# Replacements across the interface of a nanobody and a RidA family protein

The target is a RidA family protein from Streptomycetaceae, and the binder is a nanobody.

Target sequence: MTLDEDLTLIDRLRLREFPAVPGRSGMVESGPGYHIAGLRVSEEFWDADAAEVAEAEEEFTAELTALVQALSLRWGAPETVDLTAQLERSAQGLPVRPPLDTLCGYVPRMQGWRVQGRWIGVGVGQGARELPFQLVAAIGEEGV

Starting design, the first template: EVQLVESGGGLVQAGGSLRLSCVASGITSRLPRMAWYRQPPGNERDWVATIMLFGTLYADSVKGRFTVSRDNAKNTLYLQMNSLEPEDTATYYCWDYIRDIWGQGTLVTVSS

Every structure and every statement about binding below was computed by a model; none was measured. Residues are numbered sequentially along each chain as shown.

## CDR3 beside Ser90 and Ala91

The first variant made four replacements in the starting design: I27V in CDR1, and Y97N, I98V and R99E in CDR3. Under this set, binding to the target was predicted to be far worse, and the template was kept. In the template, the binder's Ile98 packed against the target's Ser90, Ala91 and Gly105, while Arg99 hydrogen-bonded through its side chain to the backbone of Ser90 and lay against Ala91. Tyr97 touched Gly127 and Leu131 only lightly, and Ile27 had no lasting contact. The variant could not be placed reliably on the target. R99E reversed a charge at a working contact, which may have contributed, but the four effects cannot be separated.

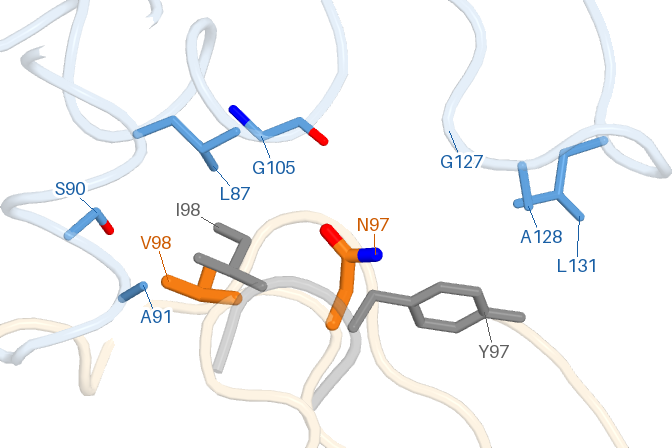
Close-up of I98V and Y97N, laid onto the earlier design's pose, with the old side chains in gray, the new ones in orange and target residues including Ser90, Ala91, Gly105 and Leu131 in blue. These views use one predicted model apiece and draw its polar contacts as dashes; the text counts only contacts that most of the models share.

## CDR2 across Leu131 and Pro132

The next variant carried a single CDR2 replacement, M52S. Annotation for the binder: M52S was predicted to make it bind the target far worse, so Met52 stayed in the template. Met52 had packed against the target's Leu131 and Pro132, two nonpolar residues. With serine there, the model found no dependable arrangement of the complex. A likely reason is that serine is too small and too polar to replace methionine's nonpolar contact.

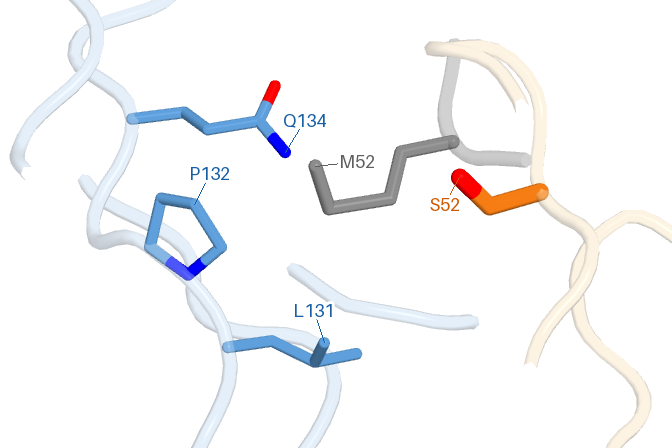
Close-up of M52S with the target's Leu131, Pro132 and Gln134.

Another variant combined R33L in CDR1, L53Y and G55D in CDR2, and I98Y in CDR3. Binding verdict for the four together in the binder: predicted to be much worsened, with the template unchanged. Arg33 had hydrogen-bonded through its side chain to the backbone of the target's Gly105 and Gly127 and packed on Tyr106 and Gly127. Leu53 had packed on Ile36, Thr102 and Tyr106, with its own backbone hydrogen-bonded to Arg24. Gly55 sat near Arg24 with little contact, and Ile98 packed as before. No trustworthy pose emerged. Leucine at 33 cannot form side-chain hydrogen bonds, which may have mattered, but no one replacement can be held responsible.

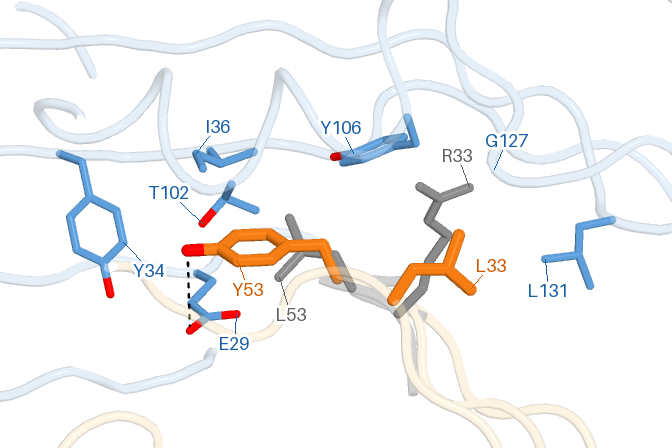
Close-up of L53Y and R33L with target residues including Ile36, Thr102, Tyr106 and Gly127.

M52W returned to position 52 with a large aromatic side chain. Under M52W, binding to the target was predicted to be far worse, and Met52 was again retained. The methionine's contacts with the target's Leu131 and Pro132 were the ones at stake, and the tryptophan could not be positioned with confidence. Tryptophan is nonpolar enough for such neighbors, so its bulk is the likelier difficulty.

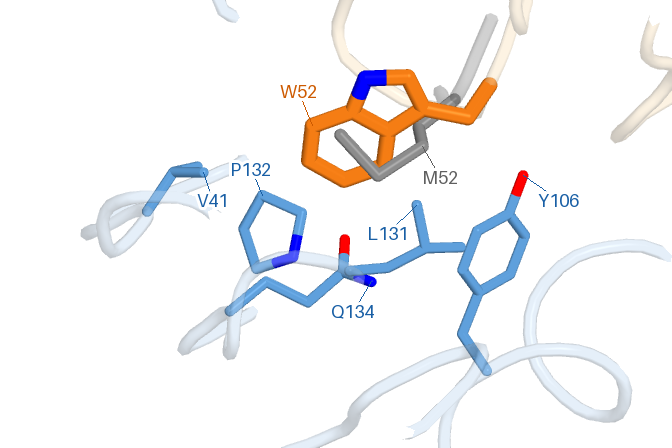
Close-up of M52W with target residues including Tyr106, Leu131, Pro132 and Gln134.

## CDR3 and CDR1 from Ser90 to Tyr106

R99N changed one CDR3 residue. Annotation for the binder: R99N was predicted to make it bind the target far worse, and the template kept Arg99. That arginine's side chain had hydrogen-bonded to the backbone of the target's Ser90 and packed against Ala91. Asparagine can also form hydrogen bonds, but it is shorter and uncharged, so it may not have reached the same partners. The model gave no reliable pose in which to check this.

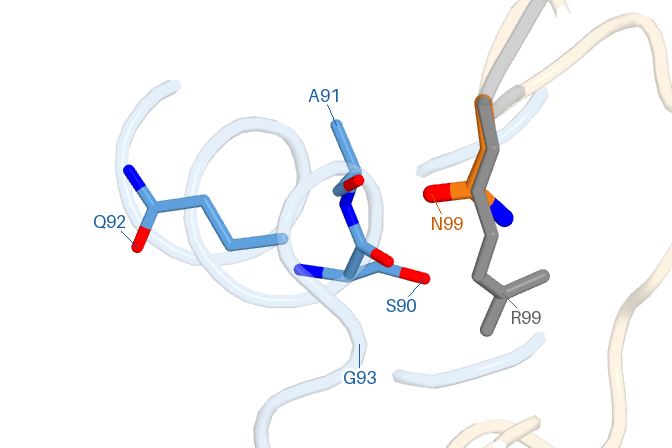
Close-up of R99N, laid onto the earlier design's pose, with the target's Ser90, Ala91, Gln92 and Gly93.

P32E placed an acidic residue in CDR1. Binding verdict, P32E in the binder: predicted to be worsened, though less severely than in the variants above, and Pro32 stayed. The proline had packed against the target's Thr102 and Tyr106. Glutamate's position in the complex remained uncertain. Its negative charge was probably unwelcome here, since the target's acidic Asp101 is the immediate neighbor of Thr102.

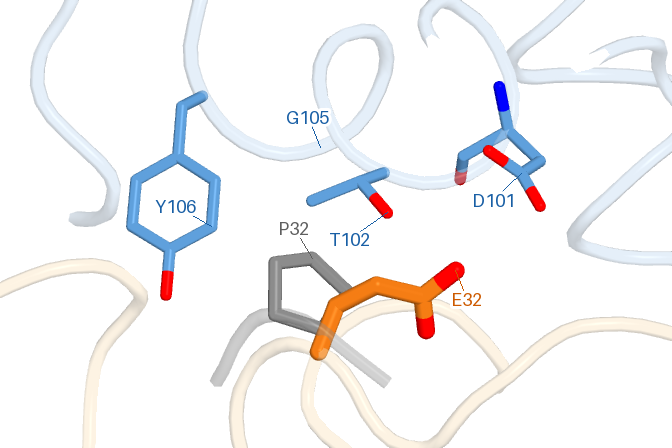
Close-up of P32E with the target's Asp101, Thr102, Gly105 and Tyr106.

## CDR1 and CDR2 around Tyr106 and Gly127

The next variant joined R30K and R33A in CDR1 to L53F and L57R in CDR2. Under these four, binding to the target was predicted to be far worse, and none was carried forward. Arg30 had formed a salt bridge with the target's Glu29 and a hydrogen bond to Tyr34. Arg33 had bonded to the backbone of Gly105 and Gly127, Leu53 had packed on Ile36, Thr102 and Tyr106, and Leu57 had packed on Glu44. The computed complex was too uncertain to show what replaced these contacts. Alanine at 33 removes the side chain's hydrogen-bonding groups, one possible cause among four.

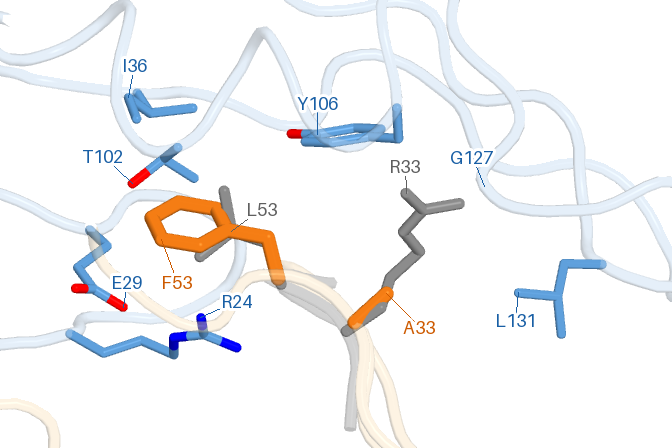
Close-up of L53F and R33A with target residues including Arg24, Ile36, Tyr106 and Gly127.

T28S and R33D in CDR1, M52L in CDR2 and I98V in CDR3 were then combined. Annotation for the binder: the four together were predicted to make it bind the target better, and all were carried into a new template. Thr28 had lacked a steady contact, whereas Ser28 formed a backbone-to-backbone hydrogen bond with the target's Ser90, a side-chain hydrogen bond to the backbone of Leu94, and a contact with Gly93. Asp33 gave up the arginine's hydrogen bonds but packed on Tyr106 and Leu131. Leu52 kept the methionine's contacts with Leu131 and Pro132, and Val98 packed on Leu87 and Gly105.

Nearby, the binder's Val2 gained contact with Ala91, and Ser29 gained a hydrogen bond to Ser90 and packing on Asp101. Contacts from Arg30 to Tyr34, Pro32 to Thr102 and Leu53 to Ile36 were lost. The new bonding around Ser28 may have helped, but the gain belongs to the set.

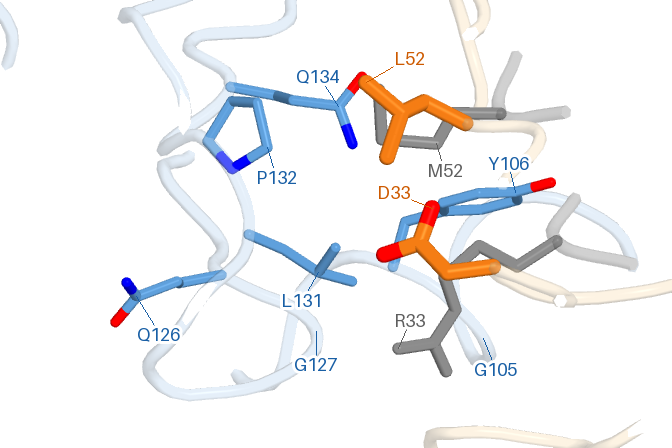
Close-up of R33D and M52L with target residues including Tyr106, Gly127, Leu131 and Pro132.

## CDR2 at Glu44 and CDR1 at Thr102

L57S was a single replacement in CDR2. Binding verdict, L57S in the binder: predicted to be much worsened, so the template kept Leu57. The leucine had packed on the target's Glu44 and Pro132. No dependable pose was obtained with serine. Its small, polar side chain probably offers too little nonpolar surface to make up for leucine.

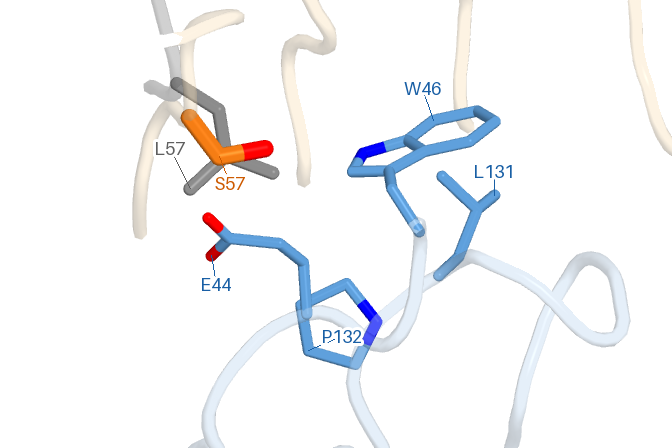
Close-up of L57S with the target's Glu44, Trp46, Leu131 and Pro132.

D33R restored the starting arginine in CDR1 while leaving the rest of the template alone. Under D33R, binding to the target was predicted to be far worse, and Asp33 was retained. Yet the arginine recovered its side-chain hydrogen bonds to the backbone of the target's Gly105 and Gly127, and Arg30 formed a salt bridge with Asp101. Ser29 also bonded to the backbone of Val96, and Pro32 regained Thr102. Against this, Ser28 lost its hydrogen bond to the backbone of Leu94 and its contact with Gly93, and Val2 lost Ala91. The contacts alone do not explain so large a predicted drop.

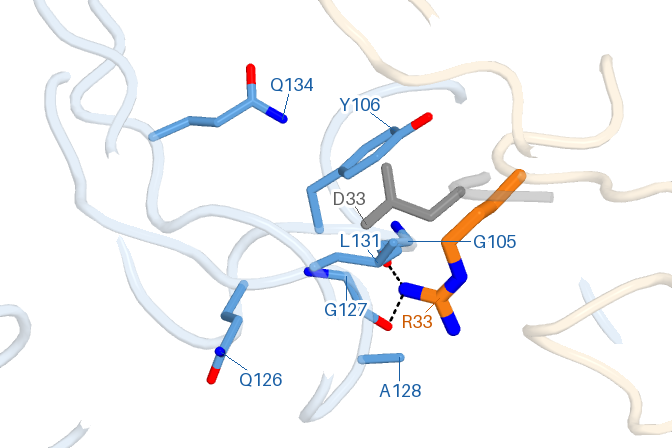
Close-up of D33R with target residues including Gly105, Tyr106, Gly127 and Leu131.

G26N altered a glycine at the edge of CDR1. Annotation for the binder: G26N was predicted to make it bind the target worse, and Gly26 remained. Both residues lay near the target's Ser90, Ala91 and Gly93 with only slight contact, so the interface offers no clear reason for the result.

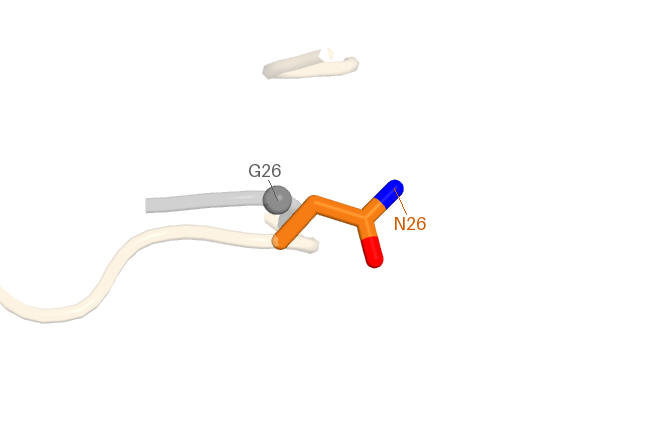
Close-up of G26N, with no target residue close enough to be drawn.

P32N put a neutral, polar side chain at the CDR1 position where glutamate had been tried. Binding verdict, P32N in the binder: predicted to be improved, and Asn32 entered the template. Pro32 had packed on the target's Gly105, with its backbone hydrogen-bonded to Tyr106. Asn32 instead used its side chain to hydrogen-bond to the backbone of Thr102 and packed on Tyr106. Arg30 gained contact with Asp101, and Asp33 gained contact with Gly127 and a side-chain hydrogen bond to its backbone. The binder also lost Val2's contact with Ala91 and hydrogen bonds from Leu31's backbone and Arg70 to Tyr106. The likely advantage is asparagine's side-chain hydrogen bond, which proline cannot supply.

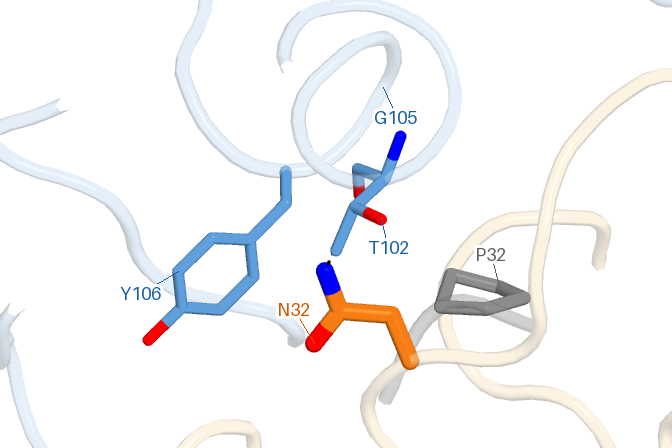
Close-up of P32N with the target's Thr102, Gly105 and Tyr106.

N32F then tested an aromatic residue at the same site. Under N32F, binding to the target was predicted to be far worse, and Asn32 was kept. Phenylalanine still packed on the target's Thr102, but the hydrogen bond to that residue's backbone and the contact with Tyr106 were gone. Arg30 also lost its packing on Asp101. Phenylalanine's side chain has no hydrogen-bonding group, a probable part of the penalty.

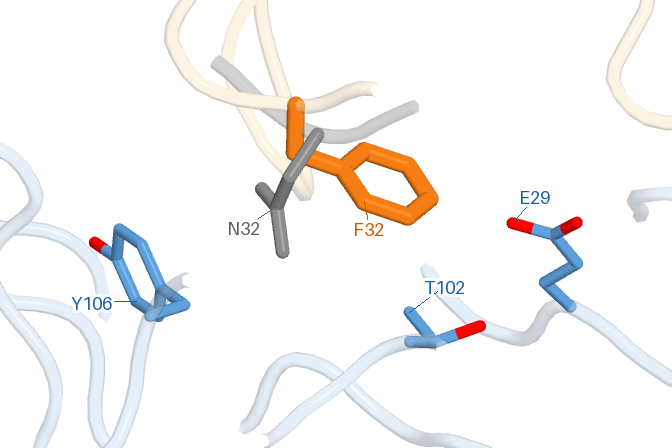
Close-up of N32F with the target's Glu29, Thr102 and Tyr106.

## The wider CDR2 and CDR3 surface

One variant spanned three loops: N32R in CDR1, L52H and L57A in CDR2, and Y97W in CDR3. Annotation for the binder: together they were predicted to make it bind the target far worse, and the template was unchanged. At stake were Asn32's contacts with the target's Thr102 and Tyr106, Leu52's with Leu131 and Pro132, Leu57's with Glu44, and Tyr97's with Ala128 and Leu131. The altered complex could not be modelled with confidence. L52H swaps a nonpolar side chain for a more polar one, a plausible weakness, but the blame cannot be divided.

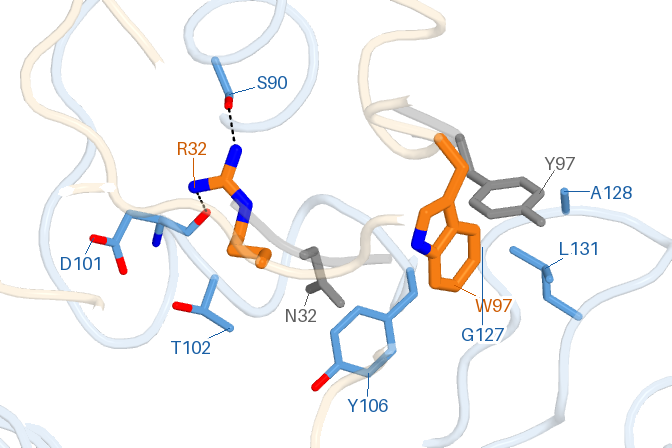
Close-up of Y97W and N32R with target residues including Thr102, Tyr106, Ala128 and Leu131.

F54L tested whether a smaller nonpolar residue could serve in CDR2. Binding verdict, F54L in the binder: predicted to be much worsened, and Phe54 stayed. The phenylalanine had packed on the target's Arg24, Met27, Val28, Glu29, Ile36, Ala37 and Gly38, while its backbone hydrogen-bonded to Gln134. Leucine yielded no reliable pose. Because it is also nonpolar, the loss probably reflects the missing size and aromatic ring.

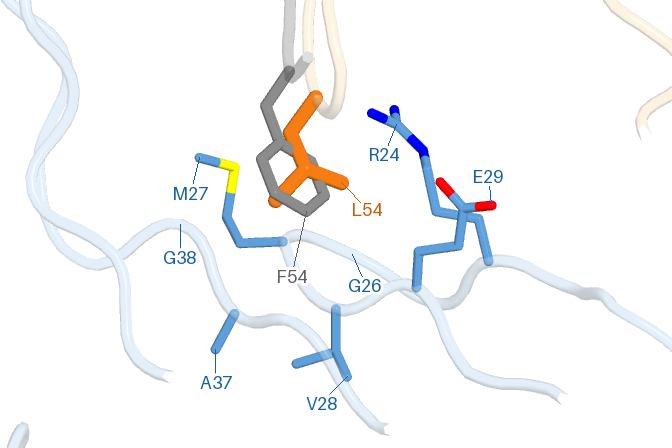
Close-up of F54L with target residues including Arg24, Met27, Val28, Ala37 and Gly38.

T50E introduced a negative charge in CDR2. Under T50E, binding to the target was predicted to be far worse, and Thr50 was retained. Threonine had packed on the target's Leu131, and glutamate could not be placed convincingly. A charged side chain is probably a poor match for this nonpolar neighbor.

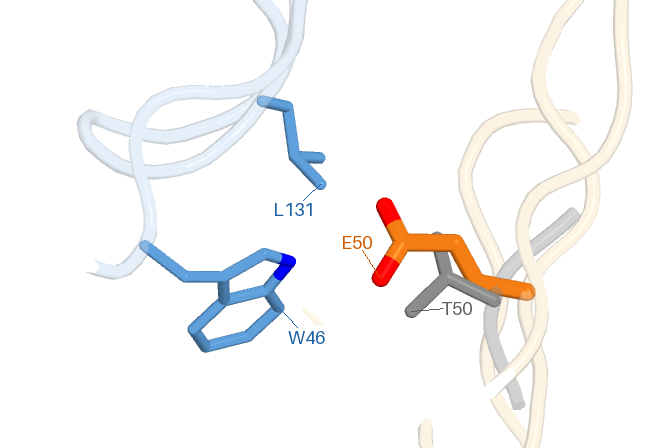
Close-up of T50E with the target's Trp46 and Leu131.

D100G removed a charged side chain from CDR3. Annotation for the binder: D100G was predicted to make it bind the target better, and Gly100 was carried forward. Neither residue made a steady contact with the target. The only listed change was the loss of a hydrogen bond from the binder's Asn72 to Glu29, which does not account for a gain.

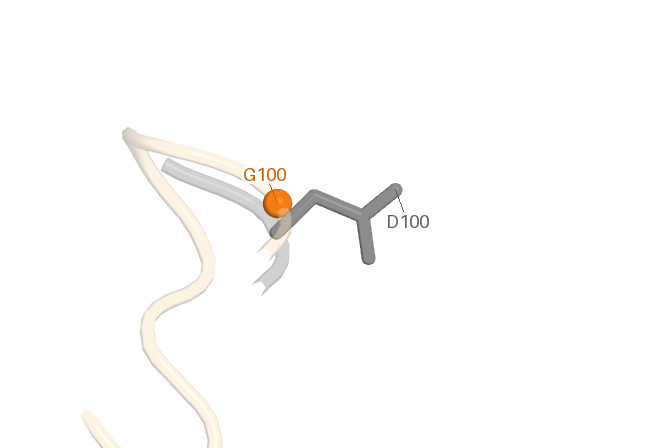
Close-up of D100G, with no target residue close enough to be drawn.

## The final interface

The D100G variant was the overall best, predicted to bind far better than the starting design. It carries T28S, P32N, R33D, M52L, I98V and D100G.

Final design: EVQLVESGGGLVQAGGSLRLSCVASGISSRLNDMAWYRQPPGNERDWVATILLFGTLYADSVKGRFTVSRDNAKNTLYLQMNSLEPEDTATYYCWDYVRGIWGQGTLVTVSS

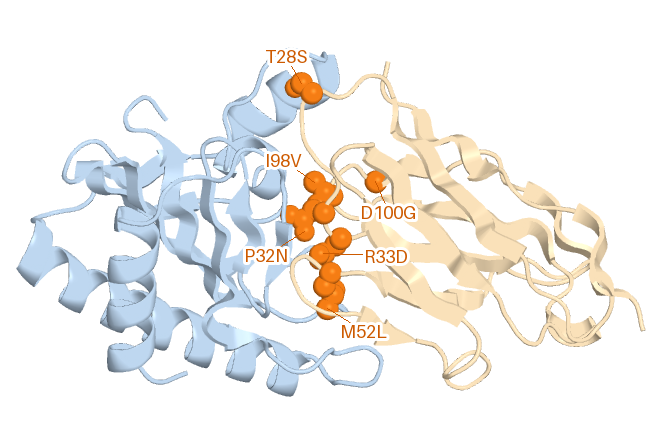
The whole final complex, with the target in pale blue, the binder in pale orange and the side chains that differ from the start as orange spheres.

## What this target wants from a binder

The predictions favor a nonpolar CDR2 core. Phe54 reaches the most target residues, and even leucine was a poor substitute. Position 52 favors a medium-sized nonpolar side chain against Leu131 and Pro132: serine and tryptophan fared badly alone, while leucine was accepted within a successful set. Leu57 is preferred to serine beside Glu44, and Thr50 to glutamate beside Leu131.

In CDR1, position 32 favors asparagine, which can bond to the backbone of Thr102 and pack on Tyr106. Proline was less favorable, and glutamate and phenylalanine were each predicted to be harmful in the templates where they were tried. Asp33 is favored over arginine in the improved template, although arginine makes plausible bonds of its own. Gly26 is best left alone, for reasons the contacts do not show. Ser28 and Val98 make useful-looking contacts in the final model, but neither was tested separately.

In CDR3, glycine is favored at position 100 without a visible cause. Arg99 mattered in the starting template, yet it has no notable contact in the final model, so its present role is uncertain. Overall, the predictions advise against polar or charged replacements where CDR2 meets Leu131 and Pro132, against shrinking Phe54, and against judging a replacement only by the number of hydrogen bonds it adds.